The target was the large ribosomal subunit protein uL23 N-terminal domain-containing protein from Endopterygota.

Target sequence: MSFIGYKWNAKVIKGPHGTRARKIRASVHFHRPRTLRPPRNPKYPRKSVPTRSRMDAYNIIKFPLTTEAAMKKIEDNNTLVFLVHTRANKHHIRAAVKKLYDINVAKVNTLIRPDGKKKAYVRLARDYDALDVANKIGII

Starting minibinder sequence: SEAMRIIERMFDELYRAESIRELRALLRRAYRFREELKRAGRYYDAEDVESMIIILKTRLKKKEMQ

Here is the predicted structure of the unmutated complex.
């Protein structure tokens, strides 16, 4: 029968001076170990007066756009187009549209125009027709 | 910006306008402001005022048919 030669561990293992891999110190900075961070539980609020929000619905939605492309979005994609506050996120815009127009929103997409203004594409829930809503609020 | 603030104020006036006379006055102001913005090279602001003009014309047409 064929005989398979073995590589004997004692002869194929690197010698006793085999380099001991030490961890390489790639940074000169001390790396602080993680410690427990207890939750804060203050007796007093950090502020005596709450900070007023600047993101109310009337500040978030500036006005509707009625360009040819925006009108096509209303007709084809069930989507209203607004110019919005640049600091408004999608959650601010969803809440503002619900409050101002009493409609449900399926999706919000935003972009920044080259002039620095923020445009929002507000897709309505299936229960709402963007064309009817546009007529009600006076866009059409 | 200052142009945006003016545009927003004009939209508030549009929302509150009740008469054909108010709408026509606002339409004249919108045309004038659009041309001013174009002369200043503020073409995106002028396009935004164009959106207002379209809405104004639509509302005037509806009120004149009543």
């Amino acid at each position: 029968m064929s005989f398979i030669g073995y590589k004997w561990n004692a002869k194929v293992i690197k010698g006793p001076h085999g380099t001991r891999a030490r961890k390489i110190r790639a940074s000169v900075h001390f790396h602080r170990p993680r410690t427990l961070r207890p939750p804060r539980n203050p007796k007093y609020p950090r502020k005596s007066v709450p900070t007023r929000s600047r993101m109310d619905a009337y500040n978030i939605i500036k006005f509707p756009l009625t360009t040819e492309a925006a009108m096509k979005k209303i007709e084809d994609n069930n989507t209203l187009v607004f110019l919005v506050h640049t600091r408004a996120n999608k959650h601010h815009i969803r809440a503002a549209v619900k409050k101002l127009y009493d409609i449900n929103v399926a999706k919000v997409n935003t972009l920044i125009r080259p002039d620095g203004k923020k445009k929002a594409y507000v897709r309505l829930a299936r229960d709402y027709d963007a064309l009817d809503v546009a007529n009600k609020i006076g866009i059409i | 910006s200052e142009a945006m603030r003016i545009i927003e104020r004009m939209f508030d006036e549009l929302y509150r306008a009740e008469s054909i006379r108010e709408l026509r006055a606002l339409l004249r102001r919108a045309y004038r402001f659009r041309e001013e913005l174009k002369r200043a090279g503020r073409y995106y602001d002028a396009e935004d005022v164009e959106s207002m003009i379209i809405i104004l014309k639509t509302r005037l047409k509806k009120k004149e048919m009543q």

All structures and effects on binding described here were computed, and none was measured.

In comparison to the starting design, the candidate carrying p.Leu23Tyr and p.Tyr44Asp showed a predicted loss of affinity. Tyr44, on the binder's third helix, had rested against target Pro114 and Asp115, whereas the short, acidic aspartate made no lasting contact. Binder position 23, on the second helix, did not engage the target with either residue, so losing the ring was the likelier cause. Neither swap was kept.

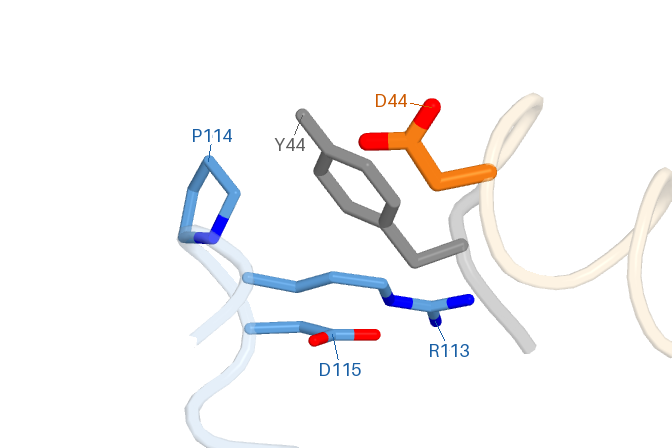
Close-up of p.Tyr44Asp beside target Arg113, Pro114 and Asp115, with the old side chain in gray, the new one in orange and the target residues in blue. In every panel, a dashed line is a polar contact in that particular model; the discussion ignores those that don't recur across predictions.

With p.Phe11Trp and p.Tyr44His, the modelled complex seemed more loosely bound. On the binder's first helix, Trp11 reached target Pro64 as well as Phe63, and binder Ser51 and Ile55 gained packing against target Leu65 and Ile139. The smaller His44, however, touched target Asp115 without Pro114, which may have outweighed those additions. The starting design stayed in place.

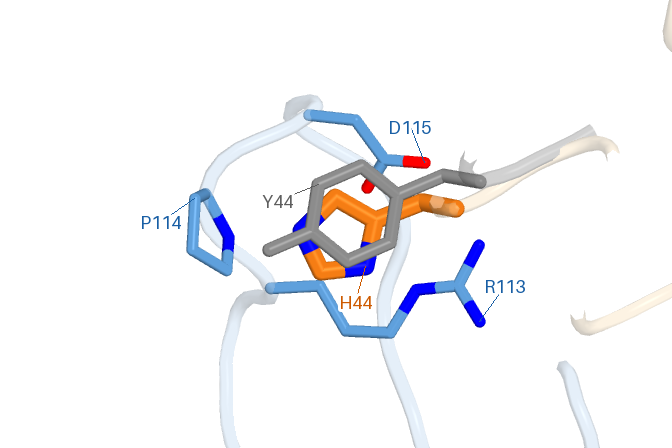
Close-up of p.Tyr44His with target Arg113, Pro114 and Asp115.

Introduced into the binder, p.Phe11Ile and p.Ser51Ala gave a predicted affinity that was severely compromised, and both were discarded. Binder Phe11 had lain against target Phe63, while Ser51, on the third helix, had formed hydrogen bonds with target Thr66. The candidate could not be placed reliably on the target, so its contacts were unknown, though removing either the aromatic ring or the hydroxyl could have been costly.

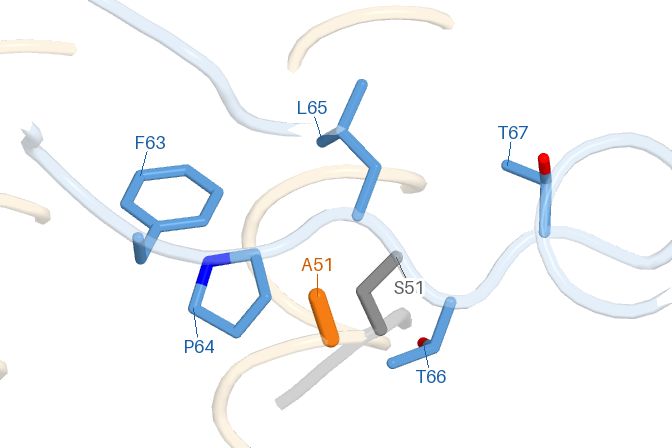
The p.Ser51Ala swap beside the target stretch from Phe63 to Thr67.

Compared with the best design so far, the binder carrying p.Met4Arg and p.Ser51Leu showed a large predicted loss of affinity and was dropped. Met4, on the first helix, had nestled among target Lys62, Phe63, Leu83 and Lys117. No trustworthy arrangement emerged for the new complex. Arginine may have been repelled by those lysines, and leucine lacked the hydroxyl with which binder Ser51 had bonded to the target backbone.

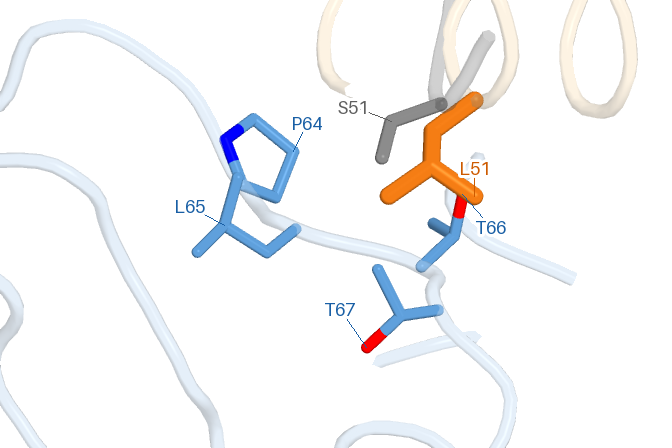
The p.Ser51Leu swap, laid onto the earlier design's pose, with target Pro64, Leu65, Thr66 and Thr67.

With p.Glu8Tyr and p.Ile55Asn, the complex was predicted to be more loosely bound. On the first helix, Tyr8 leaned on target Lys62 and Phe63 but gave up the glutamate's salt bridge to Lys62. On the third, Ile55 had packed against target Thr66, while Asn55 only grazed Pro64, Ile137 and Gly138. Binder Met4 also lost target Phe63 and Leu83. Weaker charge pairing and looser packing could both have contributed, and the swaps were set aside.

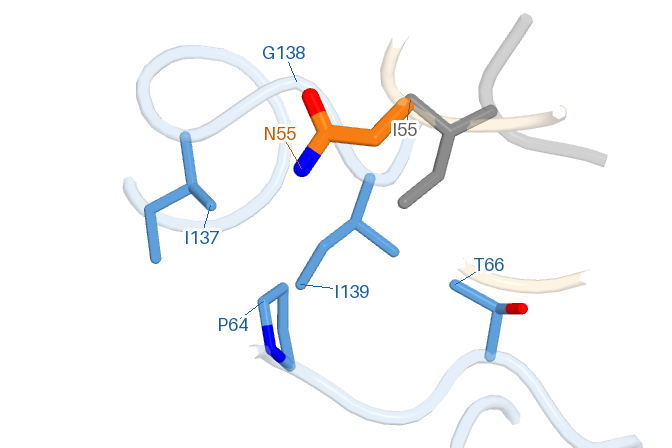
Close-up of p.Ile55Asn among target Pro64, Thr66, Ile137, Gly138 and Ile139.

Introduced into the third helix, p.Ile54Asn and p.Thr58Val gave an improved predicted affinity. Binder Ile54 had merely brushed target Thr66, whereas Asn54 formed a hydrogen bond with it. Val58 kept the threonine's contact with target Ile140, with a methyl group replacing the hydroxyl. Binder Tyr44 also gained packing against target Arg113, and binder Ser51 against Leu65 and Thr66. Each swap plausibly matched its neighbour's polarity better, though neither was tested alone. This candidate became the best design so far.

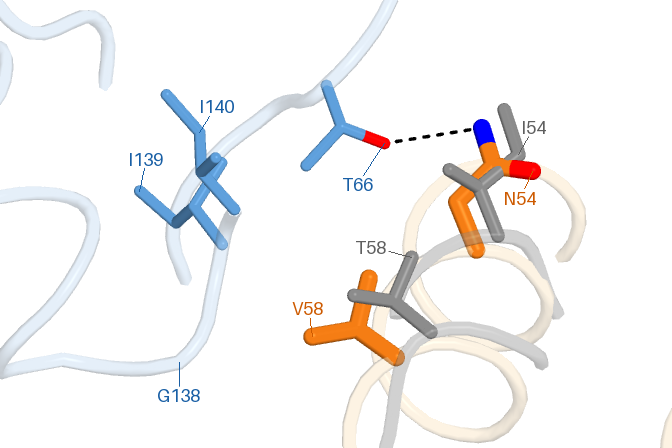
The p.Thr58Val and p.Ile54Asn swaps with target Thr66, Gly138, Ile139 and Ile140.

In comparison to that new design, the binder carrying p.Met4Ser, p.Ser51Ala and p.Ile55Thr showed a steep loss of computed affinity. Binder Ser4 formed a hydrogen bond with target Lys117 but lacked the methionine's packing against Phe63 and Leu83. Ala51 lost the serine's hydrogen bonds to target Thr66, and Thr55 only skimmed the surface. Shrinking all three side chains probably left the interface underfilled, and none of the swaps was retained.

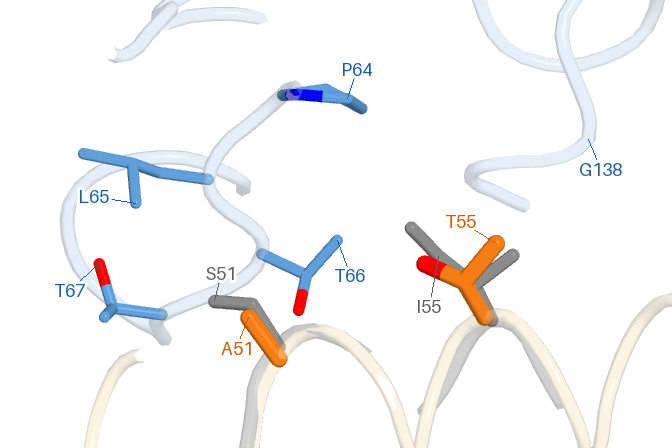
Close-up of p.Ser51Ala and p.Ile55Thr with target Pro64, Leu65, Thr66, Thr67 and Gly138.

With p.Tyr15Phe and p.Lys62Arg, the modelled complex seemed more tightly bound. Tyr15, on the first helix, had no stable partner, but Phe15 settled against target Pro64 and Ile139, a nonpolar patch that may suit a ring without a hydroxyl. On the third helix, Arg62 preserved the lysine's hydrogen bonds to target Asn135 and Ile140. Binder Glu8, Ile55 and Arg59 gained contacts with target Phe63, Ile139 and Ile137, respectively, although Asn54 lost its bond to the side chain of target Thr66. Both swaps were carried forward, their separate shares unknown.

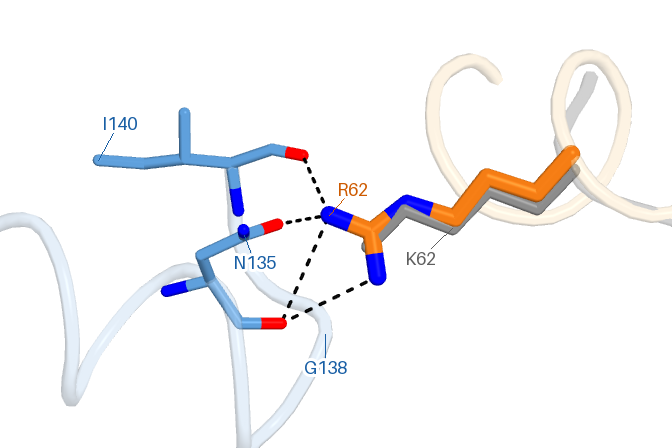
The binder's p.Lys62Arg swap beside target Asn135, Gly138 and Ile140.

Introduced into this updated binder, p.Tyr44Asp and p.Glu50Gln gave a greatly compromised predicted affinity. Binder Tyr44 had spanned target Arg113, Pro114 and Asp115, whereas aspartate touched only Asp115, bringing two negative charges together. Position 50, also on the third helix, had no consistent contact before or after. Lost packing and charge repulsion at position 44 were therefore the likely explanation, and the candidate was rejected.

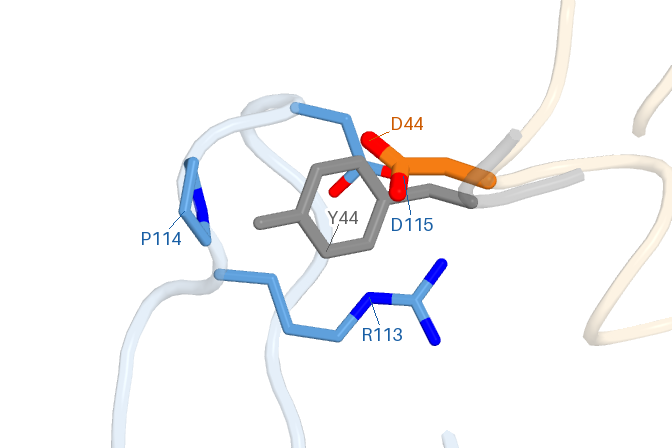
The p.Tyr44Asp swap next to target Arg113, Pro114 and Asp115.

Against the best design so far, the binder carrying p.Phe11Val, p.Asn54His and p.Arg59Ile showed a large drop in predicted affinity. Binder His54 touched target Thr66 and bonded to the backbone of Ile139. However, Val11 no longer reached target Phe63, and Ile59, on the third helix, lost the arginine's hydrogen bonds to the backbone of target Ile137 and Gly138. Packing by binder Glu8 and Phe15 also thinned. These losses apparently outweighed the new contacts, and the swaps were abandoned.

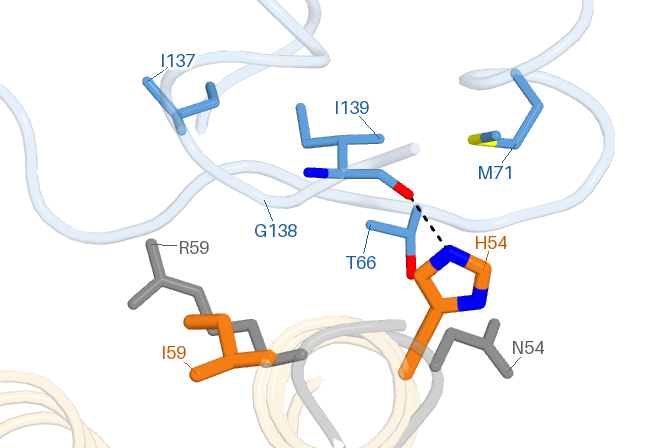
Close-up of p.Asn54His and p.Arg59Ile with target Thr66, Met71, Ile137, Gly138 and Ile139.

With p.Glu35Arg and p.Tyr44Glu, the computed complex seemed less tightly bound, so neither was kept. Position 35, on the binder's second helix, made no lasting target contact in either form. Glu44, like aspartate before it, lost target Arg113 and Pro114 and placed a negative charge beside Asp115. A longer acid thus appeared to be no substitute for the tyrosine ring either.

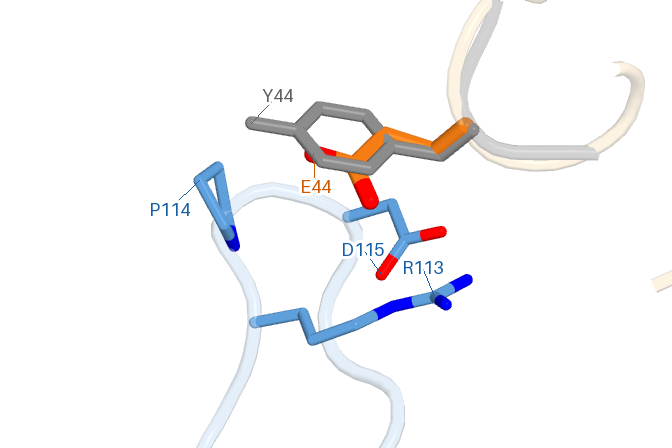
Close-up of p.Tyr44Glu with target Arg113, Pro114 and Asp115.

Introduced together, p.Asp48Gln and p.Arg62Met sharply reduced the predicted affinity and were discarded. Asp48, on the binder's third helix, had touched target Phe63 and formed salt bridges with Arg113 and Lys117, while binder Arg62 had bonded to target Asn135 and Ile140. The candidate's position was too uncertain to read contacts from. Still, neutral glutamine cannot form salt bridges and methionine cannot donate arginine's hydrogen bonds, so either swap could have removed an anchor.

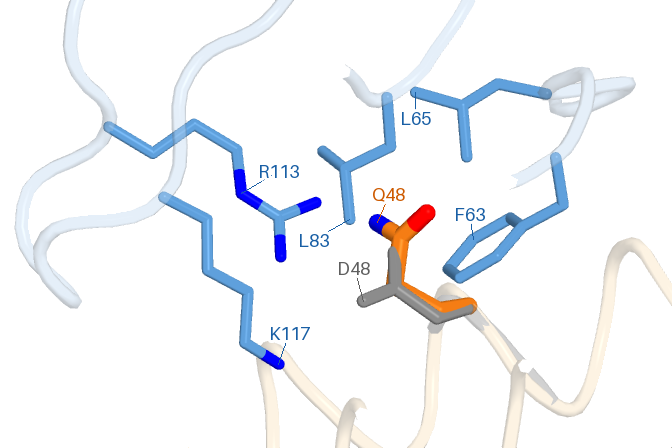
The p.Asp48Gln swap, laid onto the earlier design's pose, with target Phe63, Leu65, Leu83, Arg113 and Lys117.

In comparison to the best design so far, the binder carrying p.Ile55Tyr and p.Arg59Thr showed a major loss of modelled affinity. Binder Tyr55 left target Thr66 to lie along Ile137, Gly138 and Ile139, bonding to the Ile137 backbone, while Thr59 lost the arginine's bonds to that stretch. Binder Glu8 and Phe15 also lost target Phe63 and Pro64, respectively, perhaps because the bulky ring shifted the fit. The pair was not adopted.

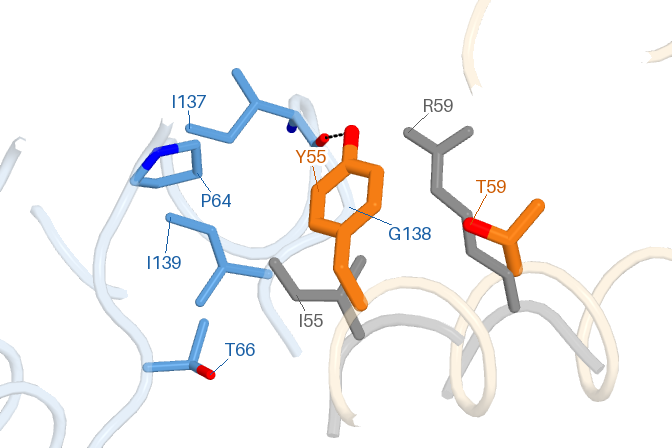
The p.Ile55Tyr and p.Arg59Thr swaps among target Pro64, Thr66, Ile137, Gly138 and Ile139.

With p.Ser1Asp, p.Asp45Tyr and p.Glu50Gln, the complex was predicted to be more tightly bound. Asp45, on the binder's third helix, had formed a salt bridge with target Lys117 but sat near the like-charged Asp115. Tyr45 instead packed against Lys117, plausibly relieving repulsion while keeping contact. Asp1, at the binder's amino terminus, only grazed that lysine, Gln50 stayed out of contact, and binder Glu47 lost its packing against target Thr67. Although the tyrosine changed the contacts most visibly, its effect was not isolated. All three swaps were carried forward.

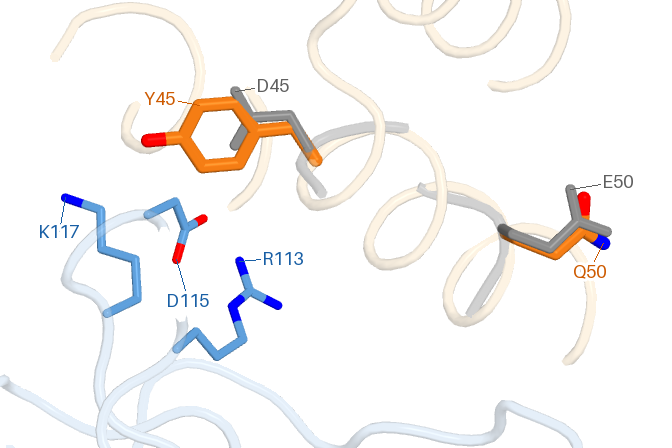
Close-up of p.Asp45Tyr and p.Glu50Gln with target Arg113, Asp115 and Lys117.

Introduced into that binder, p.Tyr45His and p.Asn54Leu gave a compromised predicted affinity. His45 did not maintain the tyrosine's contact with target Lys117, and Leu54 scarcely met target Thr66, whose backbone the asparagine had bonded to. The smaller ring and the missing polar group may each have cost something, and both swaps were dropped.

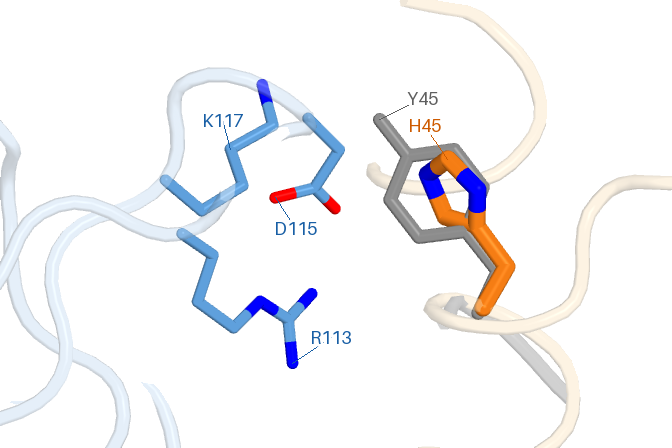
The p.Tyr45His swap beside target Arg113, Asp115 and Lys117.

Relative to the best design so far, the binder carrying p.Tyr45Glu and p.Arg59Lys showed a predicted loss of affinity and was set aside. Glu45 gave up packing against target Lys117 and restored a negative charge near Asp115. Lys59 kept its positive charge but lost the bonds to target Ile137 and Gly138, suggesting that arginine's reach and branched tip mattered there. Binder Phe15 also slipped off target Ile139.

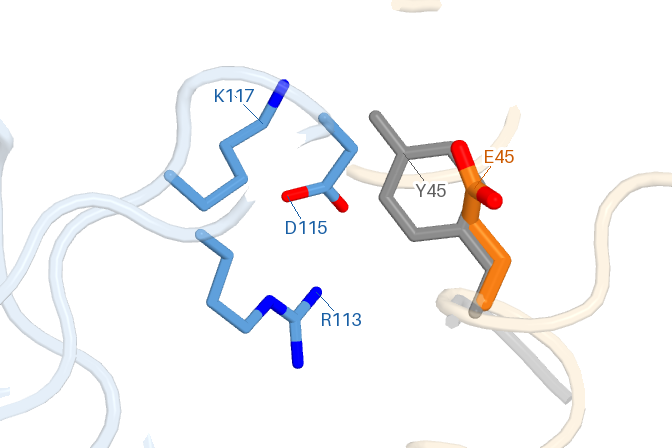
Close-up of p.Tyr45Glu with target Arg113, Asp115 and Lys117.

With p.Phe15Met, p.Tyr45Asp and p.Asp48Tyr, the modelled complex seemed far more loosely bound. Binder Tyr48 packed broadly, including against target Phe63, Leu65 and Leu83, and formed hydrogen bonds with Arg113 and Asp115, but it sacrificed the aspartate's salt bridge to Arg113. Met15 lost target Pro64 and Ile139, and Asp45 again faced the negative charge of target Asp115. The added contacts, even with a new salt bridge from binder Glu47 to target Arg113, apparently could not compensate. The candidate was rejected.

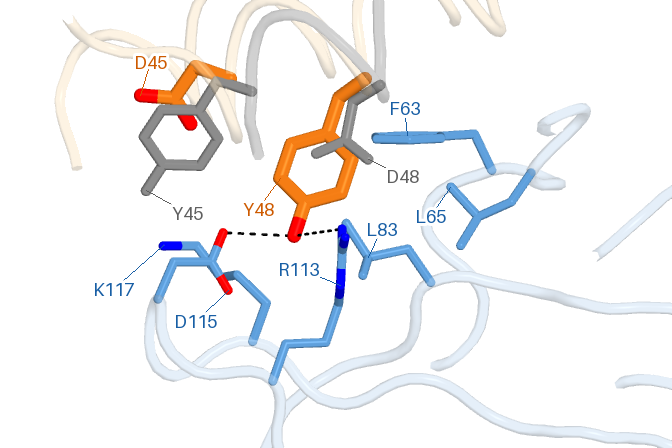
The p.Asp48Tyr and p.Tyr45Asp swaps with target Phe63, Leu65, Leu83, Arg113, Asp115 and Lys117.

Introduced into the binder, p.Ile7Trp and p.Val58Ile gave a much lower predicted affinity and were not retained. Ile7, on the first helix, had rested on target Phe63, and binder Val58 on target Ile140. Both replacements were hydrophobic but larger, so crowding was a possible cause, although there was no dependable model of the complex to confirm it.

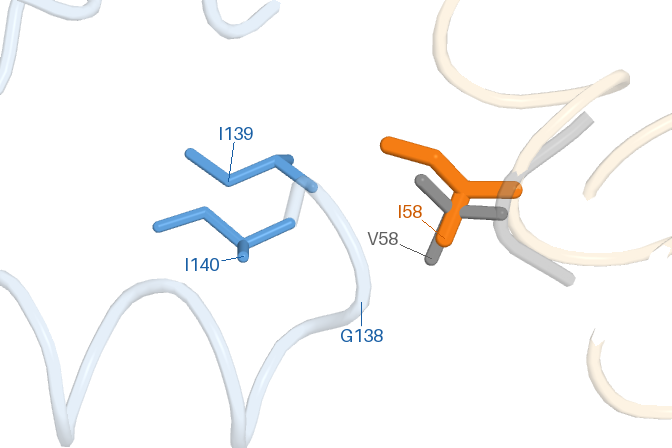
Close-up of p.Val58Ile with target Gly138, Ile139 and Ile140.

In comparison to the best design so far, the binder carrying p.Asp1Glu, p.Met4Trp and p.Ser51Tyr showed a large loss of computed affinity. Binder Asp1 had been peripheral, but Met4 had fitted against target Phe63, Leu83 and Lys117, and Ser51 against target Leu65 and Thr66. How the candidate would sit remained unresolved, though large rings may not have fitted those close-packed sites. These swaps were discarded.

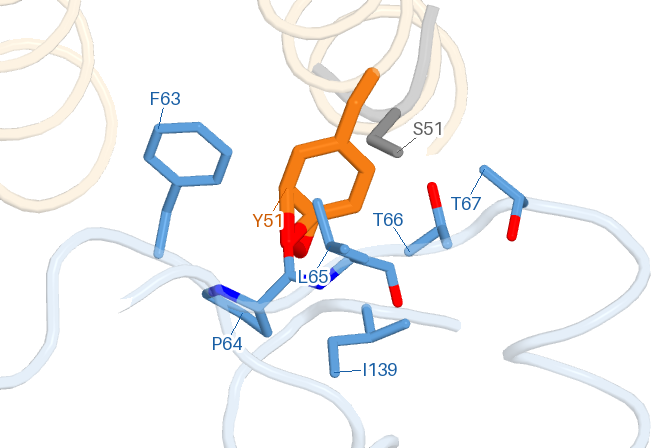
The p.Ser51Tyr swap with target Phe63, Pro64, Leu65, Thr66, Thr67 and Ile139.

The best design overall combined p.Ser1Asp, p.Tyr15Phe, p.Asp45Tyr, p.Glu50Gln, p.Ile54Asn, p.Thr58Val and p.Lys62Arg. It was predicted to bind far more tightly than the starting design, through a confidently modelled interface.

Final sequence: DEAMRIIERMFDELFRAESIRELRALLRRAYRFREELKRAGRYYYAEDVQSMINILKVRLKRKEMQ

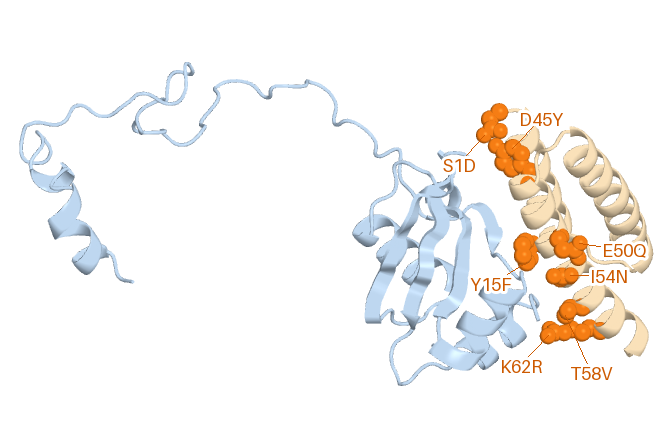
The whole final complex, with the target in pale blue, the binder in pale orange and the side chains that differ from the start as orange spheres.

Taken together, the predictions favored a binder that met this target with its first and third helices, although swaps always came in groups and each positional preference remained an inference. On the first helix, they favored hydrophobic side chains of fitting size: Met4, Ile7 and Phe11 around target Phe63, and Phe15 against target Pro64 and Ile139. Binder Glu8 added a salt bridge to target Lys62.

On the third helix, the predictions favored tyrosines at positions 44 and 45 against the target stretch from Arg113 to Lys117, with an acidic Asp48 paired with target Arg113. Farther along, they favored a small Ser51 and a polar Asn54 for hydrogen bonding to target Thr66, and compact hydrophobic Ile55 and Val58 against target Ile139 and Ile140. Arginines at binder positions 59 and 62 supplied hydrogen bonds to the target backbone between Asn135 and Ile140.

The predictions argued against acids at binder positions 44 and 45 near target Asp115, against replacing Asp48, Ser51 or Arg59, and against markedly enlarging or shrinking the packed hydrophobic residues. Candidates that gained new contacts at the expense of these interactions were still expected to bind more weakly.